Substitutions in a nanobody against a DUF736 domain-containing protein

Target, a DUF736 domain-containing protein: MSTIGTFIRAGDIYTGTLLTLTLNVTVNIVPTDRNSDQGPDYRIYWGSVDCGAAWKRTNEAGRECLSVKIDDPAFPHPIYASLYPDDEPGLFNLVWKRPKG

Starting nanobody: QVQLVESGGGMVQPGGSLRLSCAASGFTLDNGVMHWVRRAPGKGPEWVSTILWELNIKSYADSVEGRFTISRDNAKNTLYLQMNSLKPEDTALYYCAKTVLTRTRPGLAYWGQGTQVTVSS

A model of the two together, with the target as the first chain:
């Protein structure tokens, strides 16, 4: 698995950079105005471009994390990743792993 | 020589209002993520509000929601915090801050001295 971004949280907004071999872009993960069981908890923006969504999850240790989906017409598949807290308060790591099979 | 200059603080009675300003020089505030953060005496920094400049998306701490309004004026390169219904708990040194993305990690840059808000009867 790989860390593909590091984010700072201020309030409910996460800001960070996707950094891979082909990506170096700043994104903002922004809470939605509507709290729906069926909709995402966050939208993801590159500048003004809506490029994804995120959902709140609780891991088995009882800590909050985000399931993140980022997509673009240039991607062969969407990026699915998880945003986990770092040991340093206020920092988060976006972690991706190749799906099996 | 980038700088953020906070102003508009002062002493007010509970229930009063103040408008804080944060003027930027040496850079423009467009395309940024800007924040208000406060430090009460003997306490660490407490996040107050955030604005995503380009999207004009605003967020507030629960303790100030409904009472404080973050806003911007692009022509004046200035960030504002309108504070209404002030309480003694709002007493603090108020800073504006910008999210910066470094090579190793993101962080907040505090380039000013802050402006003091004191709420007492």
């Amino acid at each position: 698995m790989s860390t593909i971004g590091t984010f700072i949280r201020a309030g409910d907004i996460y800001t960070g950079t996707l950094l891979t071999l082909t990506l170096n872009v700043t994104v903002n993960i922004v809470p939605t105005d509507r709290n729906s069981d069926q909709g995402p908890d966050y939208r993801i923006y590159w500048g003004s471009v809506d490029c994804g969504a995120a959902w709140k999850r609780t891991n088995e240790a009882g800590r909050e994390c985000l399931s993140v989906k980022i997509d673009d017409p240039a991607f062969p598949h969407p990026i699915y990743a998880s945003l986990y807290p770092d040991d340093e308060p206020g920092l988060f790591n976006l972690v991706w792993k190749r799906p099996k099979g | 020589q980038v700088q953020l200059v906070e102003s508009g603080g002062g002493m007010v009675q509970p229930g009063g209002s103040l408008r804080l300003s944060c003027a930027a020089s040496g850079f423009t505030l467009d395309n940024g993520v800007m924040h208000w953060v406060r430090r009460a005496p003997g306490k660490g920094p407490e996040w107050v509000s955030t604005i995503l400049w380009e999207l004009n998306i605003k967020s507030y701490a629960d303790s100030v929601e409904g009472r404080f309004t973050i806003s911007r004026d692009n022509a004046k390169n200035t960030l504002y915090l309108q504070m209404n219904s002030l309480k003694p708990e709002d007493t603090a040194l108020y800073y504006c801050a910008k999210t910066v993305l470094t090579r190793t990690r993101p962080g907040l840059a505090y380039w000013g001295q802050g402006t003091q808000v004191t709420v007492s009867s």

The site consists mostly of target strands and adjoining loops. The nanobody's CDR2 meets target Ile13, Asn28, Val30 and Tyr45, while CDR3 covers target Thr6 to Ile8, Thr15 and Leu91 and forms a salt bridge with Glu88. Numbering is sequential along each chain and follows no antibody scheme.

Every structure here, and every gain, loss or tie, is computed rather than measured. Each design is made from the best one so far, called the parent, and compared with it.

1. In the nanobody, CDR1 Val33 grazes target Thr15 and Asn28, and CDR2 Leu55 rests on target Tyr45 and Ser48. Are Val33Ile and Leu55Ile together enhancing, neutral or detrimental? Prediction: Detrimental, so the parent stays. Ile55 keeps the same partners, and Ile33 settles against target Thr15 while nanobody Thr99 loses it. The larger Ile33 may crowd its neighbor, but this design cannot separate the two substitutions.

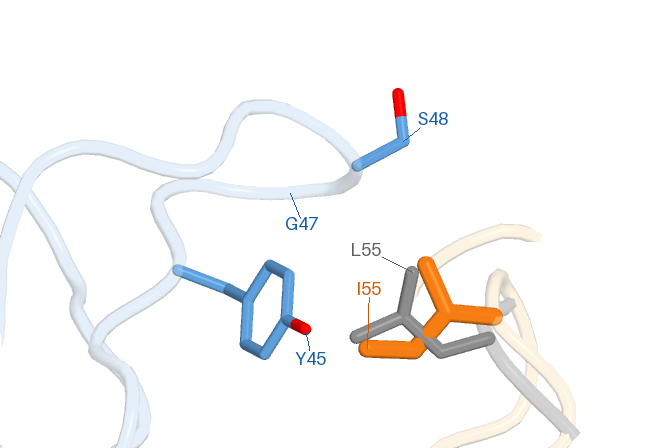
Leu55Ile beside target Tyr45, Gly47 and Ser48, with the old side chain gray, the new one orange and target residues blue. In every panel, a dashed line is a polar contact in that particular model; the text goes by what most predictions agree on, which may be fewer bonds.

2. CDR3 Leu108 lies against target Ile8. Is Leu108Lys expected to raise or reduce affinity? Prediction: Expected to reduce it, and the parent stays. The variant cannot be placed reliably, so its contacts are unknown. A charged side chain is probably a poor partner for a hydrophobic isoleucine.

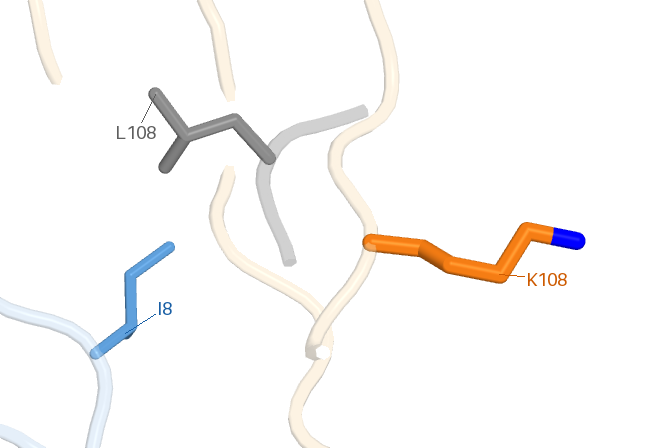
Leu108Lys near target Ile8, with the variant laid onto the parent's pose.

3. Neither CDR2 Trp53 nor CDR3 Ala109 touches the target consistently. Should Trp53Leu and Ala109Gly go into affinity maturation? Prediction: Optional; binding seems unaffected, and the pair is not kept. The new residues also lack lasting contacts, which may explain the tie, although nanobody Leu52 slips off target Ile13.

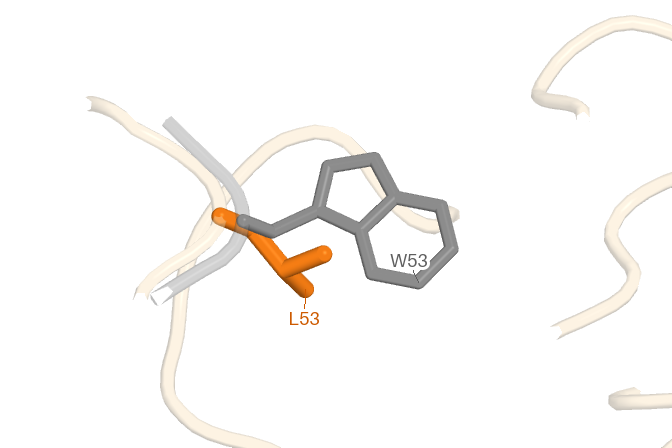
Trp53Leu, with no target residue close enough to draw.

4. CDR1 Val33 sits at the fringe of target Thr15 and Asn28. Should Val33Ile on its own be avoided? Prediction: Yes, modelled binding drops, and valine stays. No reliable pose emerges to explain why. Room for an extra carbon may be lacking, which would also fit design 1.

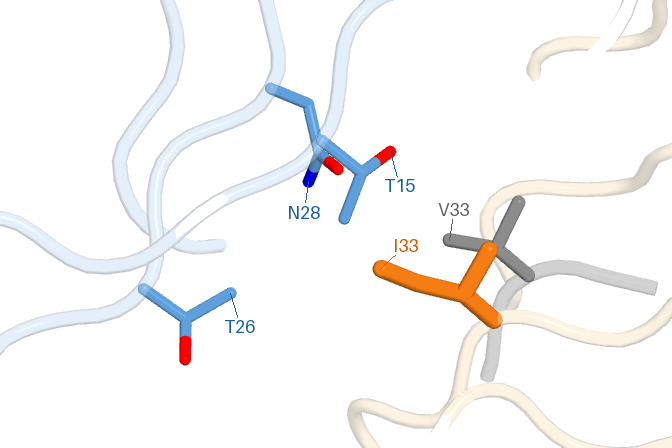
Val33Ile near target Thr15, Thr26 and Asn28.

5. CDR2 Ile57 leans on target Val30. How does Ile57Tyr compare with the parent in predicted affinity? Prediction: It outperforms the parent and replaces it. Tyr57 lies against target Asp12, Ile13, Val30 and Pro31 and hydrogen-bonds to Asp12, as nanobody Ser59 now does too. A broad ring with a polar tip seems to suit this hydrophobic patch bordered by an acid, outweighing the contacts lost between nanobody Trp47 and target Ala10 and between nanobody Thr99 and target Thr15.

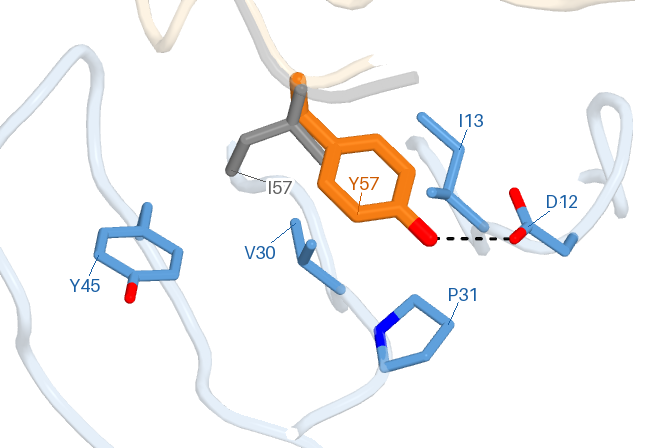
Ile57Tyr among target Asp12, Ile13, Val30, Pro31 and Tyr45.

6. CDR1 Asn31 has no lasting contact with the target. Is Asn31Asp enhancing, neutral or detrimental? Prediction: Neutral, and it is not kept. Asp31 finds no partner either, so its charge probably matters little. Nanobody Thr50 and Thr99 pick up target Ile13 and Thr15, respectively, without evident benefit.

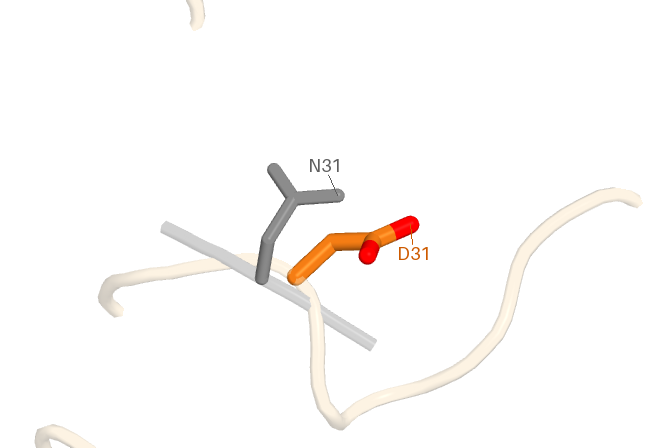
Asn31Asp, with no target residue within drawing range.

7. CDR3 Arg103 only brushes target Leu19 and Asn24. Is Arg103Asn expected to raise or reduce affinity? Prediction: Expected to do neither, so arginine stays. Asn103 skims the same residues and target Thr17. This peripheral position appears not to depend on length or positive charge.

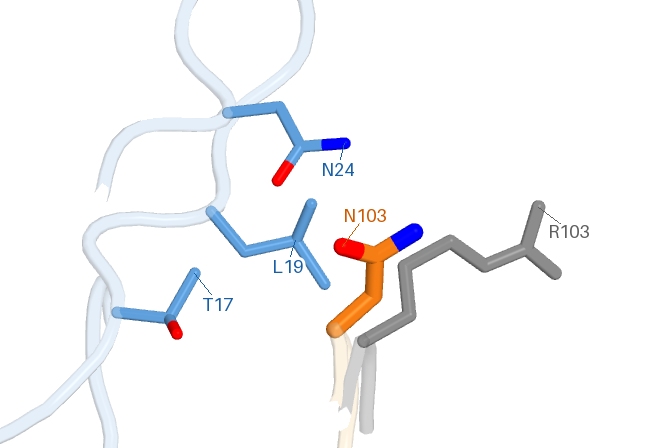
Arg103Asn near target Thr17, Leu19 and Asn24.

8. CDR2 Ser59 hydrogen-bonds to target Asp12. Should Ser59Ile go into affinity maturation? Prediction: No; it seems to undermine binding. Ile59 reaches target Ile13 but has no hydroxyl to offer Asp12. Nanobody Tyr57 also loses its hold on Asp12, and nanobody His35 leaves target Ala10. The likely cost is disruption of the polar network around the acid.

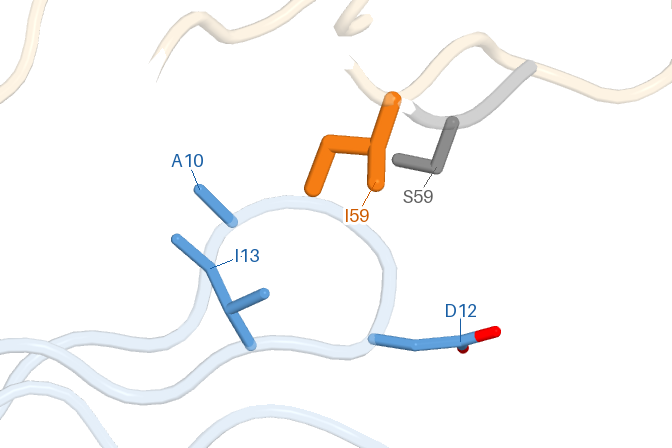
Ser59Ile beside target Ala10, Asp12 and Ile13.

9. CDR3 Gly107 makes only glancing contact with target Ile8. Should Gly107Val be avoided? Prediction: Not necessarily; it is neutral, though the parent stays. Val107 makes no consistent contact, suggesting that a side chain is tolerated here but that this one adds nothing.

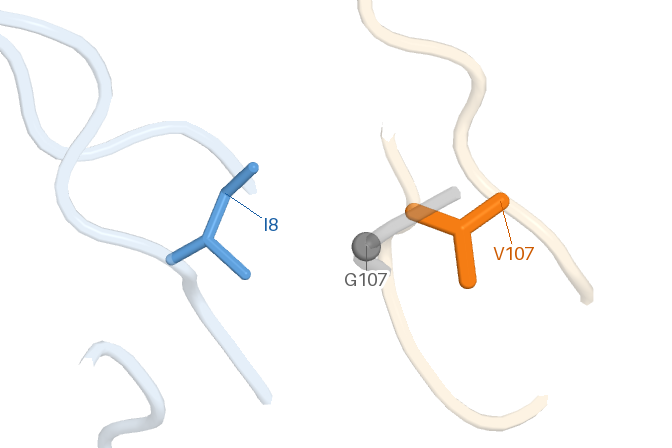
Gly107Val near target Ile8.

10. CDR2 Leu52 sits against target Ile13 and Asn28. How does Leu52Tyr compare with the parent in predicted affinity? Prediction: It matches the parent closely and is not kept. Tyr52 retains those partners, adds target Val30 and Tyr45, and hydrogen-bonds to Asn28 and the Gly47 backbone. However, nanobody Leu55 comes away from target Ser48, and nanobody Tyr57 no longer packs against target Asp12. The ring may gain its contacts at its neighbors' expense.

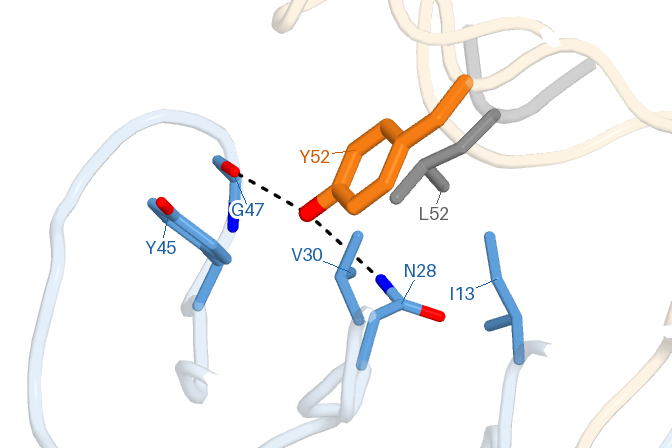
Leu52Tyr among target Ile13, Asn28, Val30, Tyr45 and Gly47.

11. CDR3 Leu101 covers target Thr15, Gly16 and Thr26. Is Leu101Val enhancing, neutral or detrimental? Prediction: Enhancing, and this becomes the parent. Val101 rests on target Thr17, while nanobody Thr50, Glu54 and Thr99 gain contact with target Ile13, Ser48 and Thr15, respectively. A shorter side chain may fit this threonine-rich strand surface better, letting the rest of the nanobody settle.

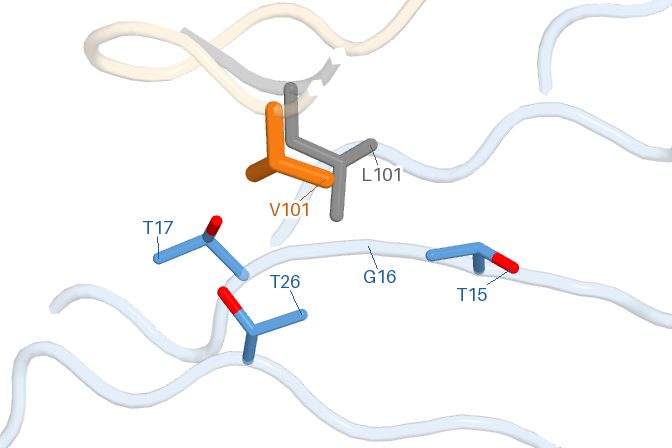
Leu101Val beside target Thr15, Gly16, Thr17 and Thr26.

12. CDR2 Trp53 has no regular target partner, and CDR3 Gly107 grazes target Ile8. Are Trp53Leu and Gly107Tyr together expected to raise or reduce affinity? Prediction: Expected to raise it, and both pass into the new parent. Leu53 still lacks a partner, Tyr107 only skims Ile8, and nanobody Val33 loses target Ile13, so the contacts do not explain the gain. Neither substitution is tested alone, so neither can take the credit.

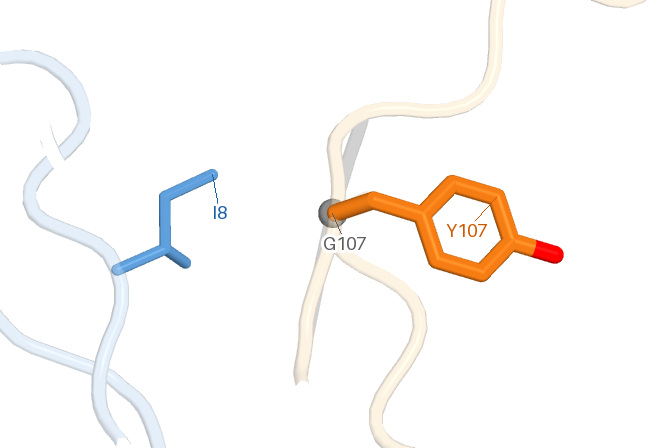
Gly107Tyr near target Ile8.

13. CDR2 Leu55 rests on target Tyr45 and Ser48. Should Leu55Thr go into affinity maturation? Prediction: Optional; binding seems unaffected, and leucine stays. Thr55 keeps Tyr45 but not Ser48, and nanobody Leu52 loses target Ile13. Reaching the target's aromatic ring may be all that position 55 needs to do.

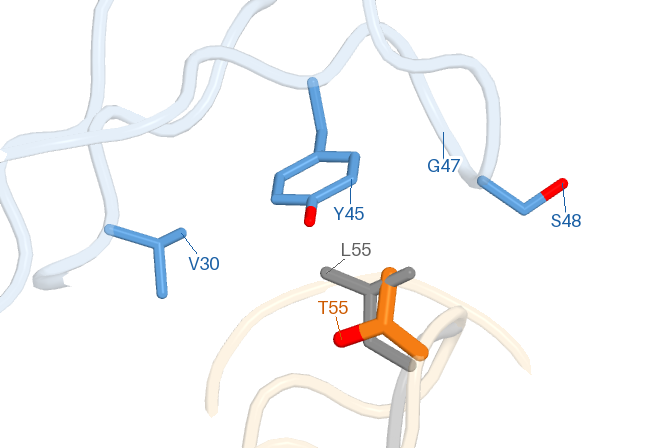
Leu55Thr near target Val30, Tyr45, Gly47 and Ser48.

14. CDR3 Thr99 presses against target Thr15. Should Thr99Asn be avoided? Prediction: Yes, computed binding drops. Asn99 leaves Thr15 and merely brushes target Ile8 and Ala10. Despite some new contacts elsewhere, nanobody Val101 loses target Thr17 and nanobody Leu108 loses Ala10. Threonine's compact, branched shape probably helps seat CDR3 in a way that an amide does not.

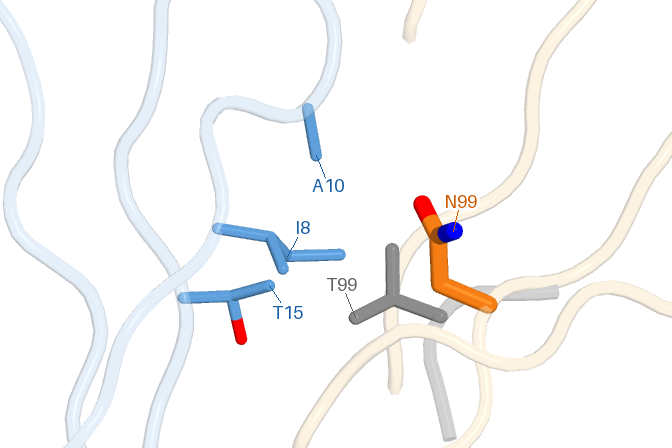
Thr99Asn near target Ile8, Ala10 and Thr15.

15. CDR3 Leu108 now lies against target Ala10. How does Leu108Ala compare with the parent in predicted affinity? Prediction: It falls short, so leucine stays. Ala108 scarcely reaches target Ile8, nanobody Thr99 loses target Thr15, and nanobody Val101 trades target Thr26 for Thr15. Together with the lysine in design 2, this suggests that the position needs hydrophobic bulk.

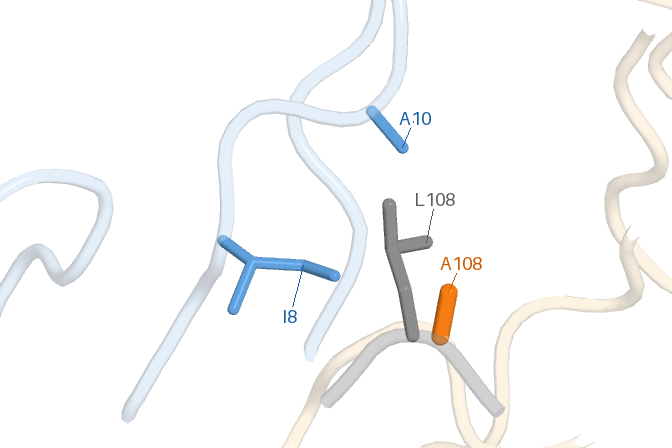
Leu108Ala beside target Ile8 and Ala10.

16. CDR2 Tyr57 hydrogen-bonds to target Asp12 and covers Ile13 and Val30, while CDR3 Val101 touches target Thr17 and Thr26. Are Tyr57Val and Val101Ile together enhancing, neutral or detrimental? Prediction: Detrimental, and neither is kept. Val57 retains only Val30 and Ile101 only Thr26. Losing the tyrosine and enlarging residue 101 could each contribute, in line with designs 5 and 11, but their shares are unknown.

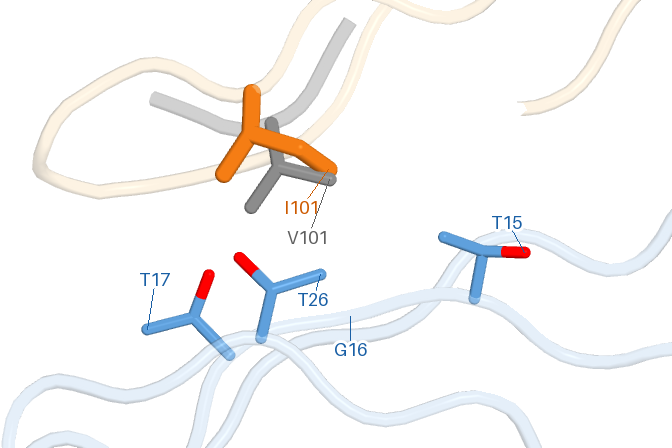
Val101Ile beside target Thr15, Gly16, Thr17 and Thr26.

17. CDR2 Ser59 still offers its hydroxyl to target Asp12. Is Ser59Leu expected to raise or reduce affinity? Prediction: Expected to reduce it greatly, so serine stays. Leu59 lies against target Ile13 and Pro31, and nanobody Tyr57 abandons Asp12 to hydrogen-bond with the Pro31 backbone. As with isoleucine, added hydrophobic contact apparently cannot make up for depriving the acid of these polar partners.

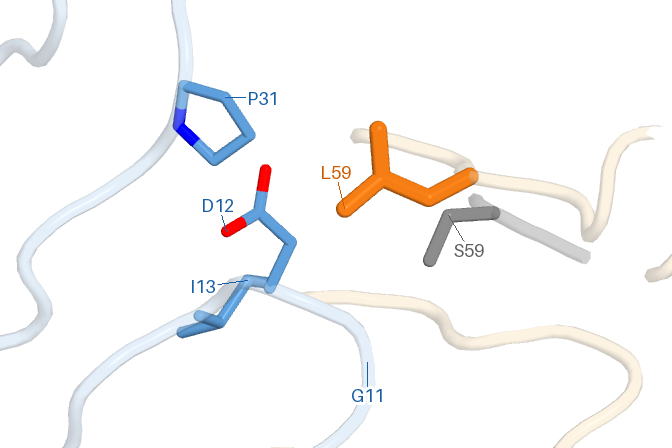
Ser59Leu among target Gly11, Asp12, Ile13 and Pro31.

The best design overall is design 12, which carries Trp53Leu, Ile57Tyr, Leu101Val and Gly107Tyr. It is predicted to be far better than the starting nanobody, and its interface is modelled with confidence.

Final nanobody: QVQLVESGGGMVQPGGSLRLSCAASGFTLDNGVMHWVRRAPGKGPEWVSTILLELNYKSYADSVEGRFTISRDNAKNTLYLQMNSLKPEDTALYYCAKTVVTRTRPYLAYWGQGTQVTVSS

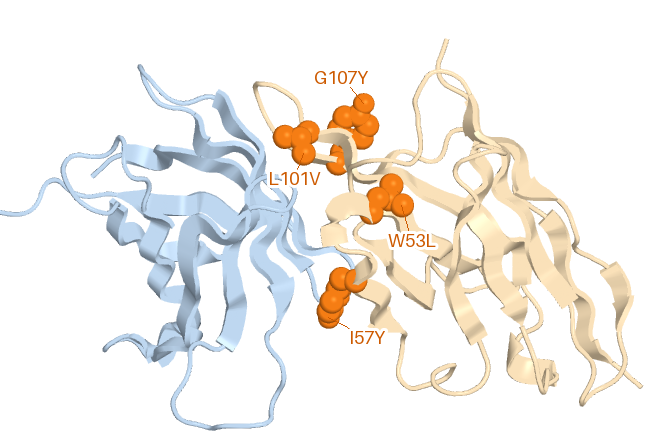
The final complex, with the target pale blue, the nanobody pale orange and the side chains that differ from the start as orange spheres.

What does this target want from a binder? In CDR2, the predictions favor hydroxyl groups directed at target Asp12: a tyrosine at 57, whose ring also covers target Ile13 and Val30, and a small serine at 59. In CDR3 they favor compact, branched Thr99 and Val101 against the target's threonines, and a bulky hydrophobic Leu108 near target Ile8 and Ala10. They also favor nanobody Leu53 and Tyr107 as a pair, for no clear structural reason. Nanobody Arg105 pairs with target Glu88 and nanobody Pro106 covers target Thr6 to Ile8, though neither is tested by substitution.

The predictions argue against aliphatic side chains at nanobody position 59, lysine or alanine at 108, asparagine at 99 and isoleucine at 33. They are indifferent to Asn31Asp, Arg103Asn, Leu55Thr and even the contact-rich Leu52Tyr, so a new contact is best judged alongside what its neighbors give up.